Mutations in an antibody Fv modelled against a Lysinibacillus telephonicus protein

The target was a DUF5071 domain-containing protein from Lysinibacillus telephonicus: MKYILRKQFEEKHMIEAEKILNHLTLTSDNAEPHLLQLFQLLKDGKISLTNQIAEVMLRFPTEITPFLFDVFGNLEESVDLKAACLQLLVPNVPFFVKIALEDELQRIANNPTEEEKGINLDKKAHEVLNGFI

The starting Fv, numbered sequentially along each chain, was: VH: DVQLQESGPSLVKPSQTLSLTCSVTGDSISGGAWSWIRKFPGNRLEYMGYVKDVRKKYYNPSLKSRISITRDTSKNQYYLDLNSVTTEDTATYYCANSDLEYWGQGTLVTVSA VL: DIVLTQSPATLSVTPGNSVSLSCRASQSVGLNLHWYQQKSHESPRLLIKFAAQSVSGIPSRFSGSGSGTDFTLSINSVETEDFGMYFCQQLNSVPFTFGGGTKLEIK

Predicted structure:
């Protein structure tokens, strides 16, 4: 019962996300309201950050910067979302966005929480930091 | 909108220190990072470095021992000091914001005996 | 350092025709590439940010495309005011680097 309801809930939100991605792919006008909807879905855990979603998001580096600050500025944020951001977004953002995130990545790398260490987020943070100059 | 303007001497003698000021209006320099770029005769552009705060700075390795970039948030200004200049440092100097979206008008500095 | 190679070095065009300018990076810069126009005695003017994003106040005849290592600036129906130098610049890593430029001139 709960698994079936959760599966339907996730499918609804993935359809919503696909509509947002199609709009962003076909036009660059009024991107910010659509991006904000996408960010809320990700932060609420209603969708997962996939390669397809990340590729579209990276076209809007100015708009995703506050999202990244929210994710990494919140210690209680999902470690799975942090891991996906480290893998798919952070290595490809502009240099000054990378530097703005550096202090929190250093914290994760050197002083991870138990949950962060449990998914090797400290190792991921080290790898990303080694790619910074 | 952000506006940047360079000021300082137009002529500097070899071995002296080139000192420039960038005055920023329309935004506070306490946020973000602030850059210096120069354009040599012949249209070659060189990124010189940035200042964000005392501990977060970058200097191009080609200039590392000679360059200093500092800021004064109370005046909303940041500064370039380039030591021990030679005629090879003759260039138009620009200040710019972090992503180089807004540039000053540029100031030509000639290094000549 | 990431080297940006622009081609051609000079492009002669009759006003009204369209042109494409190339910028190649020695390693991937993702979408972290800007295009500038610079006329004599002026500061660089940002035309396209992040490979393909429009900039307020820039005519729509300017557009950008590409990612990674290969980038193109397109000017649809060139106007006489468009003649001048065009530079690409990467902002993926420091030092930020610039291409050598393409001079757009009247044919």
């Amino acid at each position: 019962m709960k698994y079936i309801l959760r599966k339907q809930f996730e499918e609804k939100h993935m359809i919503e996300a696909e509509k947002i991605l199609n709009h962003l792919t076909l036009t660059s006008d009024n991107a910010e309201p659509h991006l904000l909807q996408l960010f809320q879905l990700l932060k609420d855990g209603k969708i997962s950050l996939t390669n397809q979603i990340a590729e579209v998001m990276l076209r809007f580096p100015t708009e995703i910067t506050p999202f990244l600050f929210d994710v990494f500025g919140n210690l209680e944020e999902s470690v799975d979302l942090k891991a996906a951001c480290l893998q798919l977004l952070v290595p490809n953002v502009p240099f000054f966005v990378k530097i703005a995130l550096e202090d929190e990545l250093q914290r994760i790398a050197n002083n991870p929480t138990e949950e962060e260490k449990g998914i090797n987020l400290d190792k991921k943070a080290h790898e990303v930091l080694n790619g910074f100059i | 909108d952000v506006q940047l303007q360079e000021s300082g001497p137009s002529l500097v003698k070899p071995s002296q220190t080139l000192s420039l000021t960038c005055s920023v209006t329309g935004d506070s320099i306490s946020g973000g990072a602030w850059s210096w770029i120069r354009k040599f005769p012949g249209n070659r552009l060189e990124y010189m470095g940035y200042v964000k705060d005392v501990r977060k700075k970058y200097y191009n390795p080609s200039l590392k021992s000679r360059i200093s970039i500092t800021r004064d948030t109370s005046k909303n200004q940041y500064y370039l000091d380039l030591n021990s200049v030679t005629t090879e440092d003759t260039a138009t100097y620009y200040c710019a914001n972090s992503d180089l979206e807004y540039w000053g008008q540029g100031t030509l500095v000639t290094v000549s005996a | 350092d990431i080297v940006l190679t622009q081609s051609p070095a000079t492009l002669s065009v009759t006003p009204g025709n369209s042109v494409s300018l190339s910028c190649r990076a020695s390693q991937s810069v993702g979408l972290n590439l800007h295009w500038y126009q610079q006329k004599s005695h002026e500061s660089p003017r940002l035309l396209i940010k992040f490979a393909a994003q429009s900039v307020s106040g820039i005519p729509s005849r300017f557009s950008g495309s590409g990612s990674g290592t290969d980038f193109t600036l397109s000017i649809n129906s060139v106007e006489t005011e468009d003649f001048g130098m065009y530079f690409c610049q990467q902002l993926n890593s420091v030092p930020f680097t610039f291409g050598g430029g393409t001079k757009l001139e009247i044919k």

All structures and binding outcomes described here were computed, and none came from an assay.

With F to Y at light position 96, in CDR-L3, predicted affinity improved over the starting design. The phenylalanine had rested against target F95 and F96, whereas the tyrosine touched only F95. The contacts did not explain the gain, though the mutation kept an aromatic ring and added a hydroxyl. This mutant became the working design.

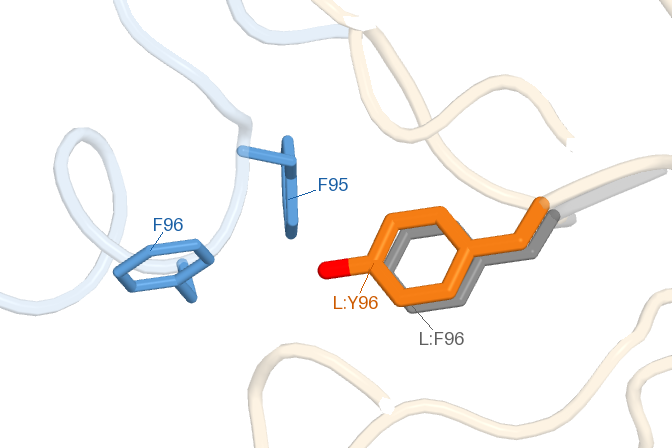
Light F to Y at position 96 near target F95 and F96, with the old side chain gray, the new one orange and the target's residues blue. In every panel, a dashed line is a polar contact in that particular model; the discussion ignores those that don't recur across predictions.

Combining Y to F at heavy position 50 with N to S at light position 32 gave a mutant predicted to underperform the working design. Heavy F50 retained the tyrosine's contacts with target F95 and I99. Light S32, in CDR-L1, still met target P94 but lacked the asparagine's hydrogen bond to the backbone of target N92. The shorter side chain may have been responsible, although neither mutation was tested alone. Both were dropped.

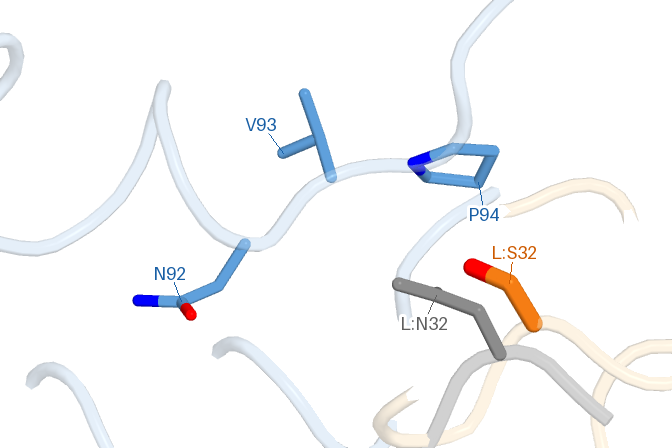
Light N to S at position 32, with target N92, V93 and P94.

When the binder took on Q to E at light position 53, in CDR-L2, its modelled engagement was severely impaired. The glutamine's hydrogen bond to the backbone of target R59 gave way to one with target T62, and the new carboxylate lay close to target E63. Repulsion between these acids was a plausible cause, and glutamine stayed.

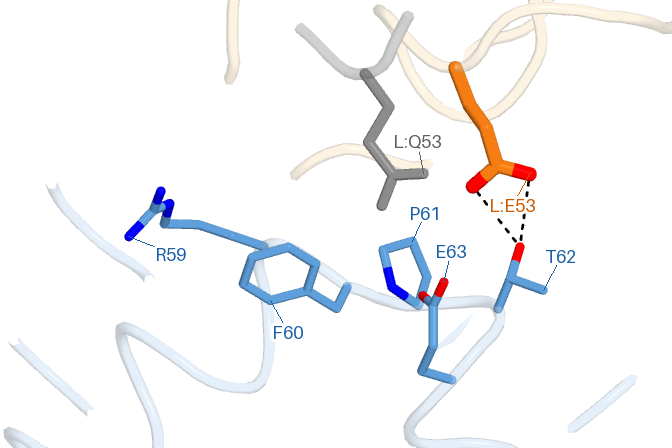
Light Q to E at position 53, with target residues R59 through E63.

The mutant with G to N at light position 30 was predicted to be a stronger binder than the working design. Glycine had made no lasting contact, while asparagine reached target N92. This added surface in CDR-L1 apparently outweighed the loss of a hydrogen bond from the light N92 backbone to target K98. The mutation was carried forward.

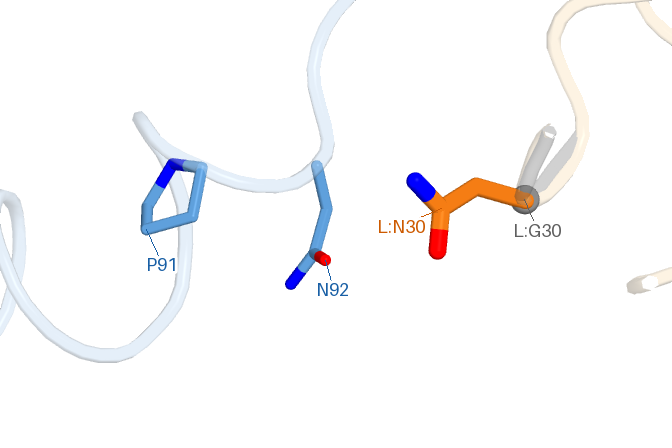
Light G to N at position 30, with target P91 and N92.

Next, D to M at heavy position 99, in CDR-H3, diminished computed binding. The aspartate had lain against target F96, but methionine, despite being more hydrophobic, found no stable partner. Light F50 and L91 also lost touch with target F96, suggesting looser packing around that ring. The aspartate was retained.

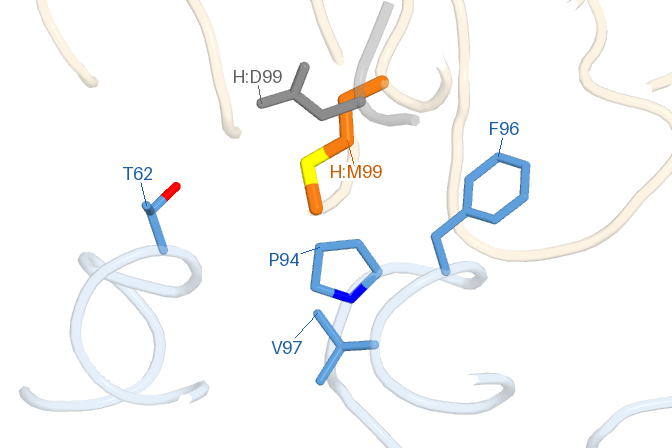
Heavy D to M at position 99, with target T62, P94, F96 and V97.

With Y to H at light position 96, the model looked like a much worse binder than the working design. Histidine still touched target F95, and polar contacts appeared elsewhere, including a salt bridge from heavy K56 to target E102. The contacts therefore did not account for the decline, but a smaller, more polar ring may have suited this hydrophobic patch poorly. It was not adopted.

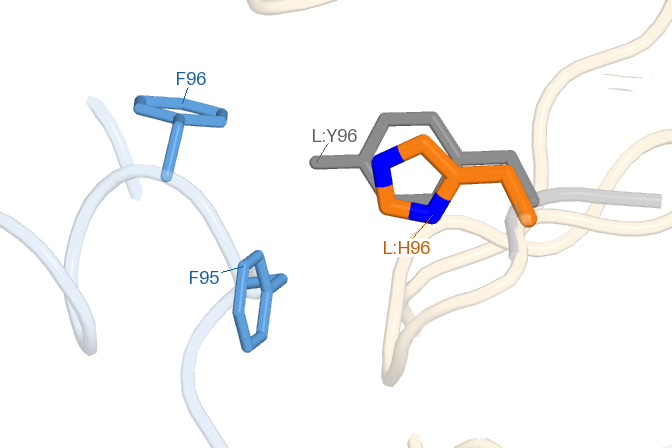
Light Y to H at position 96, with target F95 and F96.

After Y to E at light position 96, affinity fell steeply in silico. Glutamate likewise remained against target F95, while light L91 lost contact with target F96. Stripping water from a charge beside phenylalanine rings was probably costly, and the working design kept its tyrosine.

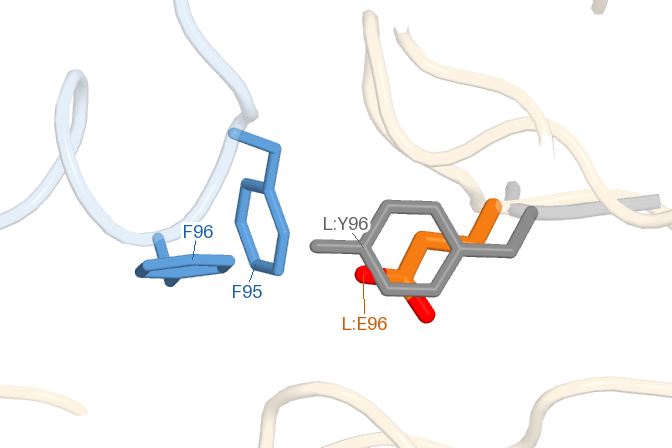
Light Y to E at position 96, with target F95 and F96.

A mutant pairing A to M at heavy position 33 with K to F at heavy position 52 outperformed the working design in predicted binding. In CDR-H1, alanine had only grazed target I99, whereas methionine reached target F95 and F96. In CDR-H2, the lysine's hydrogen bond to the target I99 backbone was exchanged for phenylalanine contacts with target I99 and A100. Heavy Y50 lost target I99, but heavy K56 gained it, along with a salt bridge to target E102. Fuller hydrophobic coverage probably helped, though the contributions could not be separated. Both mutations were kept.

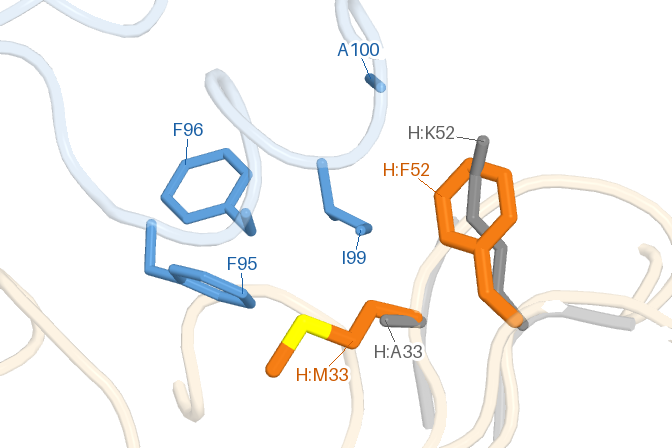
Heavy K to F at position 52 and A to M at position 33, with target F95, F96, I99 and A100.

Introducing S to Y at light position 93 together with Y to F at light position 96 impaired predicted engagement. The serine had just brushed target F95, and the much larger tyrosine made only glancing contact with target F95, K98 and G131. Light F96 stayed against target F95. The result agreed with the earlier preference for tyrosine at light position 96, but a cost at position 93 could not be excluded. Neither mutation was retained.

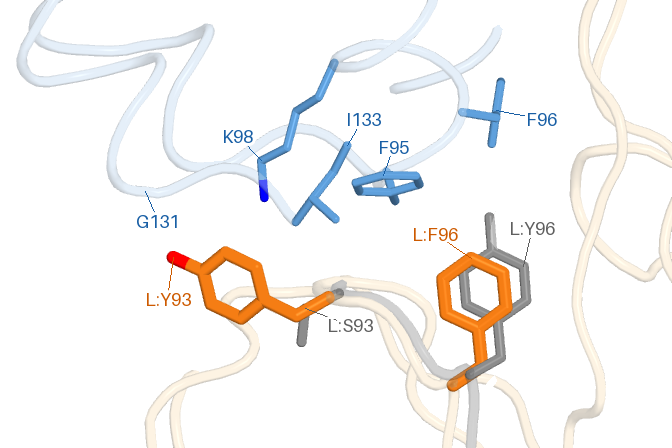
Light S to Y at position 93 and Y to F at position 96, with target F95, F96, K98, G131 and I133.

With L to F at heavy position 100 and Q to V at light position 53, the mutant was probably a stronger binder than the working design. Neither residue at heavy position 100 touched the target consistently, so any effect there was presumably indirect. Light V53 replaced the hydrogen bond to the target R59 backbone with packing against that residue, and brought no charge toward target E63. Light L91 lost contact with target P94 and F96, but hydrogen bonds formed from heavy D99 to target T62 and from light Y96 to the target F96 backbone. The latter offered a possible reason for favoring tyrosine there. Neither mutation could be credited alone, and both entered the working design.

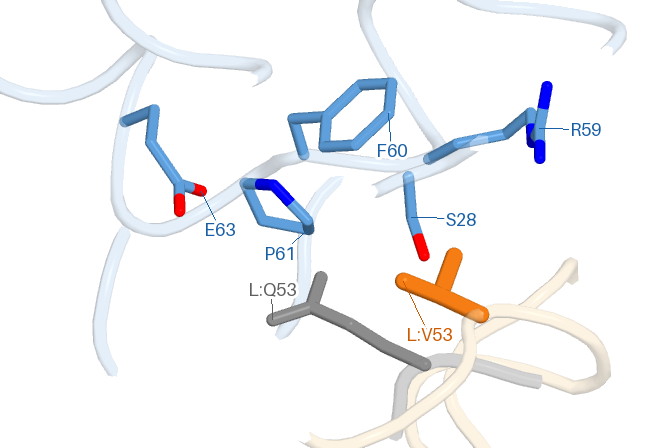
Light Q to V at position 53, with target S28, R59, F60, P61 and E63.

The combination of F to A at heavy position 52 and Y to L at light position 96 diminished modelled binding. Alanine no longer reached target I99 or A100, and leucine kept contact with target F95 but had no hydroxyl for the backbone hydrogen bond. Heavy K56 also lost its salt bridge to target E102, and heavy D99 its bond to target T62. New hydrophobic contacts elsewhere apparently did not compensate. Either mutation could have been responsible, and both were discarded.

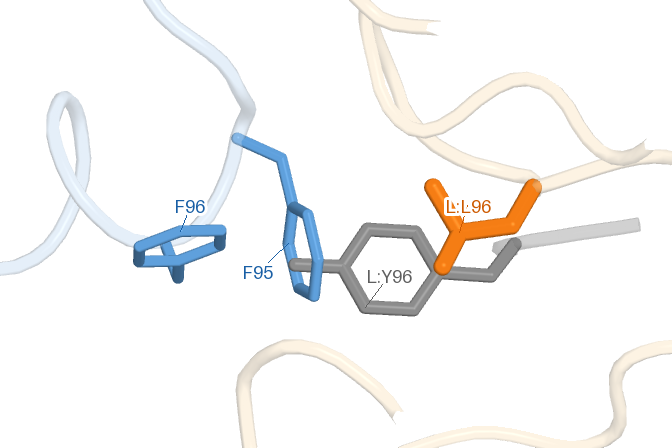
Light Y to L at position 96, with target F95 and F96.

The mutant with N to F at light position 32 looked far weaker than the working design in the predictions. The ring lay across target N92, V93 and P94 but could not replace the asparagine's hydrogen bond. Light N30 and L31 lost their contacts with target N92 and L58, respectively, and the backbone hydrogen bond between light L91 and target F95 disappeared. The ring seemed to have unsettled its neighbors, and asparagine was kept.

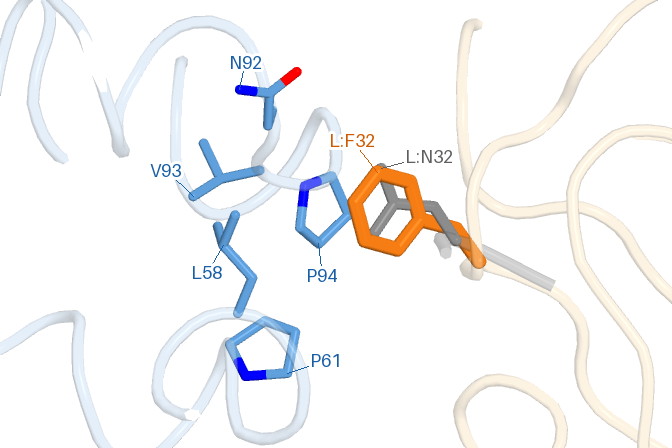
Light N to F at position 32, with target L58, P61, N92, V93 and P94.

For S to A at light position 93, computed affinity was on par with the working design. Both residues merely skimmed target F95, suggesting that the hydroxyl contributed little. Serine remained.

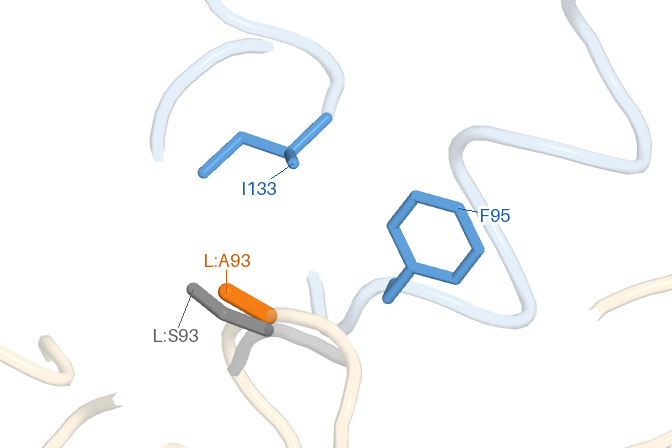
Light S to A at position 93, with target F95 and I133.

With S to V at heavy position 98, in CDR-H3, predicted binding paralleled that of the working design. Valine met target F96 as serine had, and its greater hydrophobicity brought no evident benefit. It was not carried forward.

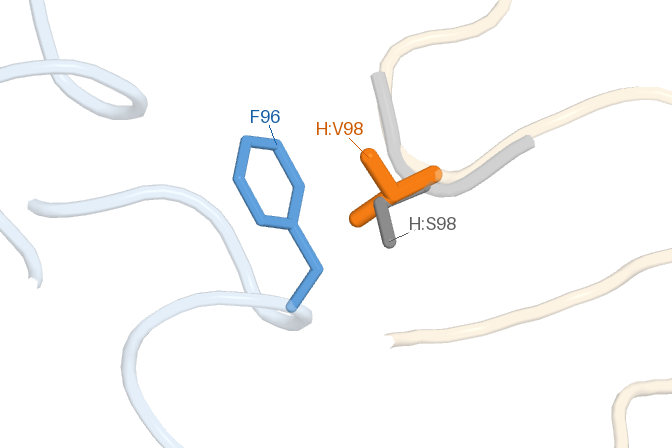
Heavy S to V at position 98, with target F96.

When the binder took on S to R at heavy position 98, engagement was expected to be preserved. Arginine also leaned on target F96 and gained no salt bridge, so the position apparently tolerated length and charge without rewarding them. The working design was unchanged.

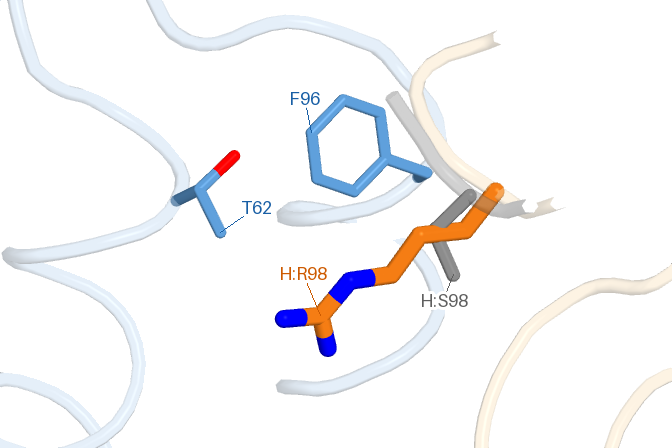
Heavy S to R at position 98, with target T62 and F96.

The mutant with S to K at heavy position 98 was predicted to bind about as well as the working design. Lysine kept the same contact with target F96, reinforcing the impression of a permissive site. Serine was left in place.

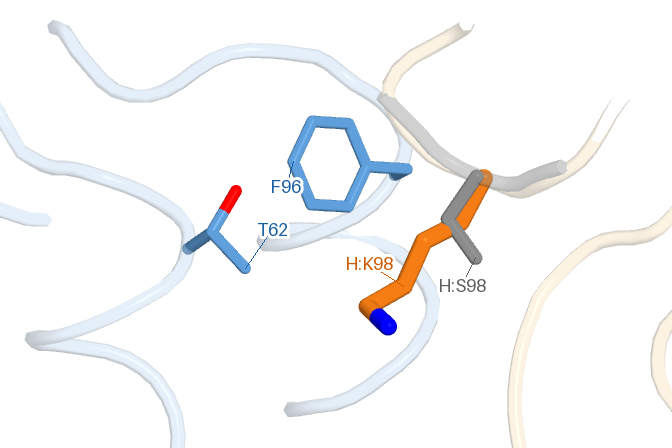
Heavy S to K at position 98, with target T62 and F96.

Replacing N with W at light position 32 diminished predicted binding. Tryptophan covered target P61, N92, V93 and P94, and light K49 gained a salt bridge to target E63. However, the hydrogen bond to the target N92 backbone was lost again, as were the contacts of light N30 with target N92 and light L31 with target L58. The bond between light L91 and target F95 survived, perhaps explaining why tryptophan cost less than phenylalanine. The mutation was set aside.

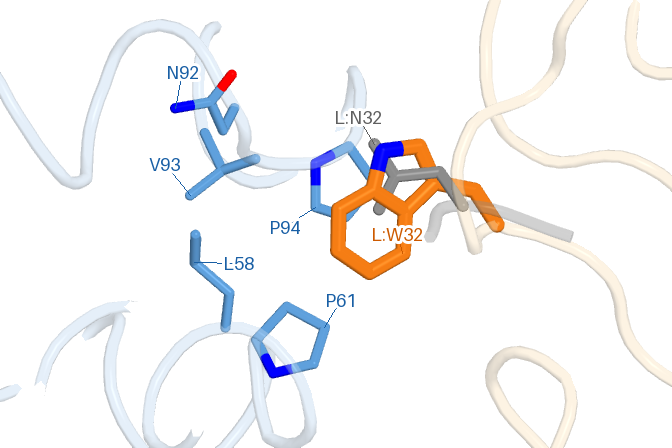
Light N to W at position 32, with target L58, P61, N92, V93 and P94.

The best design overall thus carried heavy M33, F52 and F100 with light N30, V53 and Y96. It had a confidently modelled interface and was predicted to bind far better than the starting Fv. Its sequence was: VH: DVQLQESGPSLVKPSQTLSLTCSVTGDSISGGMWSWIRKFPGNRLEYMGYVFDVRKKYYNPSLKSRISITRDTSKNQYYLDLNSVTTEDTATYYCANSDFEYWGQGTLVTVSA VL: DIVLTQSPATLSVTPGNSVSLSCRASQSVNLNLHWYQQKSHESPRLLIKFAAVSVSGIPSRFSGSGSGTDFTLSINSVETEDFGMYFCQQLNSVPYTFGGGTKLEIK

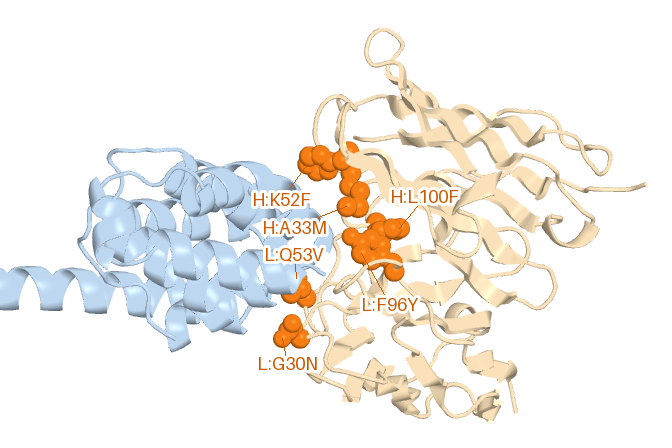
The final complex, with the target pale blue, the binder pale orange and the side chains that differ from the start shown as orange spheres.

Taken together, the predictions favored hydrophobic coverage of target P94, F95, F96, I99 and A100, supplied by heavy M33, Y50 and F52 and light F50, V94 and Y96. They also favored hydrogen bonds to the target backbone from light N32, L91 and Y96. Tyrosine was preferred at light position 96, and asparagine at light position 32, where every mutant that lost its hydrogen bond fared worse. Around this core, light N30 reached target N92, heavy D99 bonded to target T62, and heavy K56 paired with target E102 and D103. Light position 53 suited an uncharged side chain, whereas heavy position 98 accepted varied chemistry and light position 93 accepted serine or alanine. The predictions argued against an acid at light position 53 near target E63, histidine or glutamate at light position 96, methionine at heavy position 99, and aromatic rings at light position 32.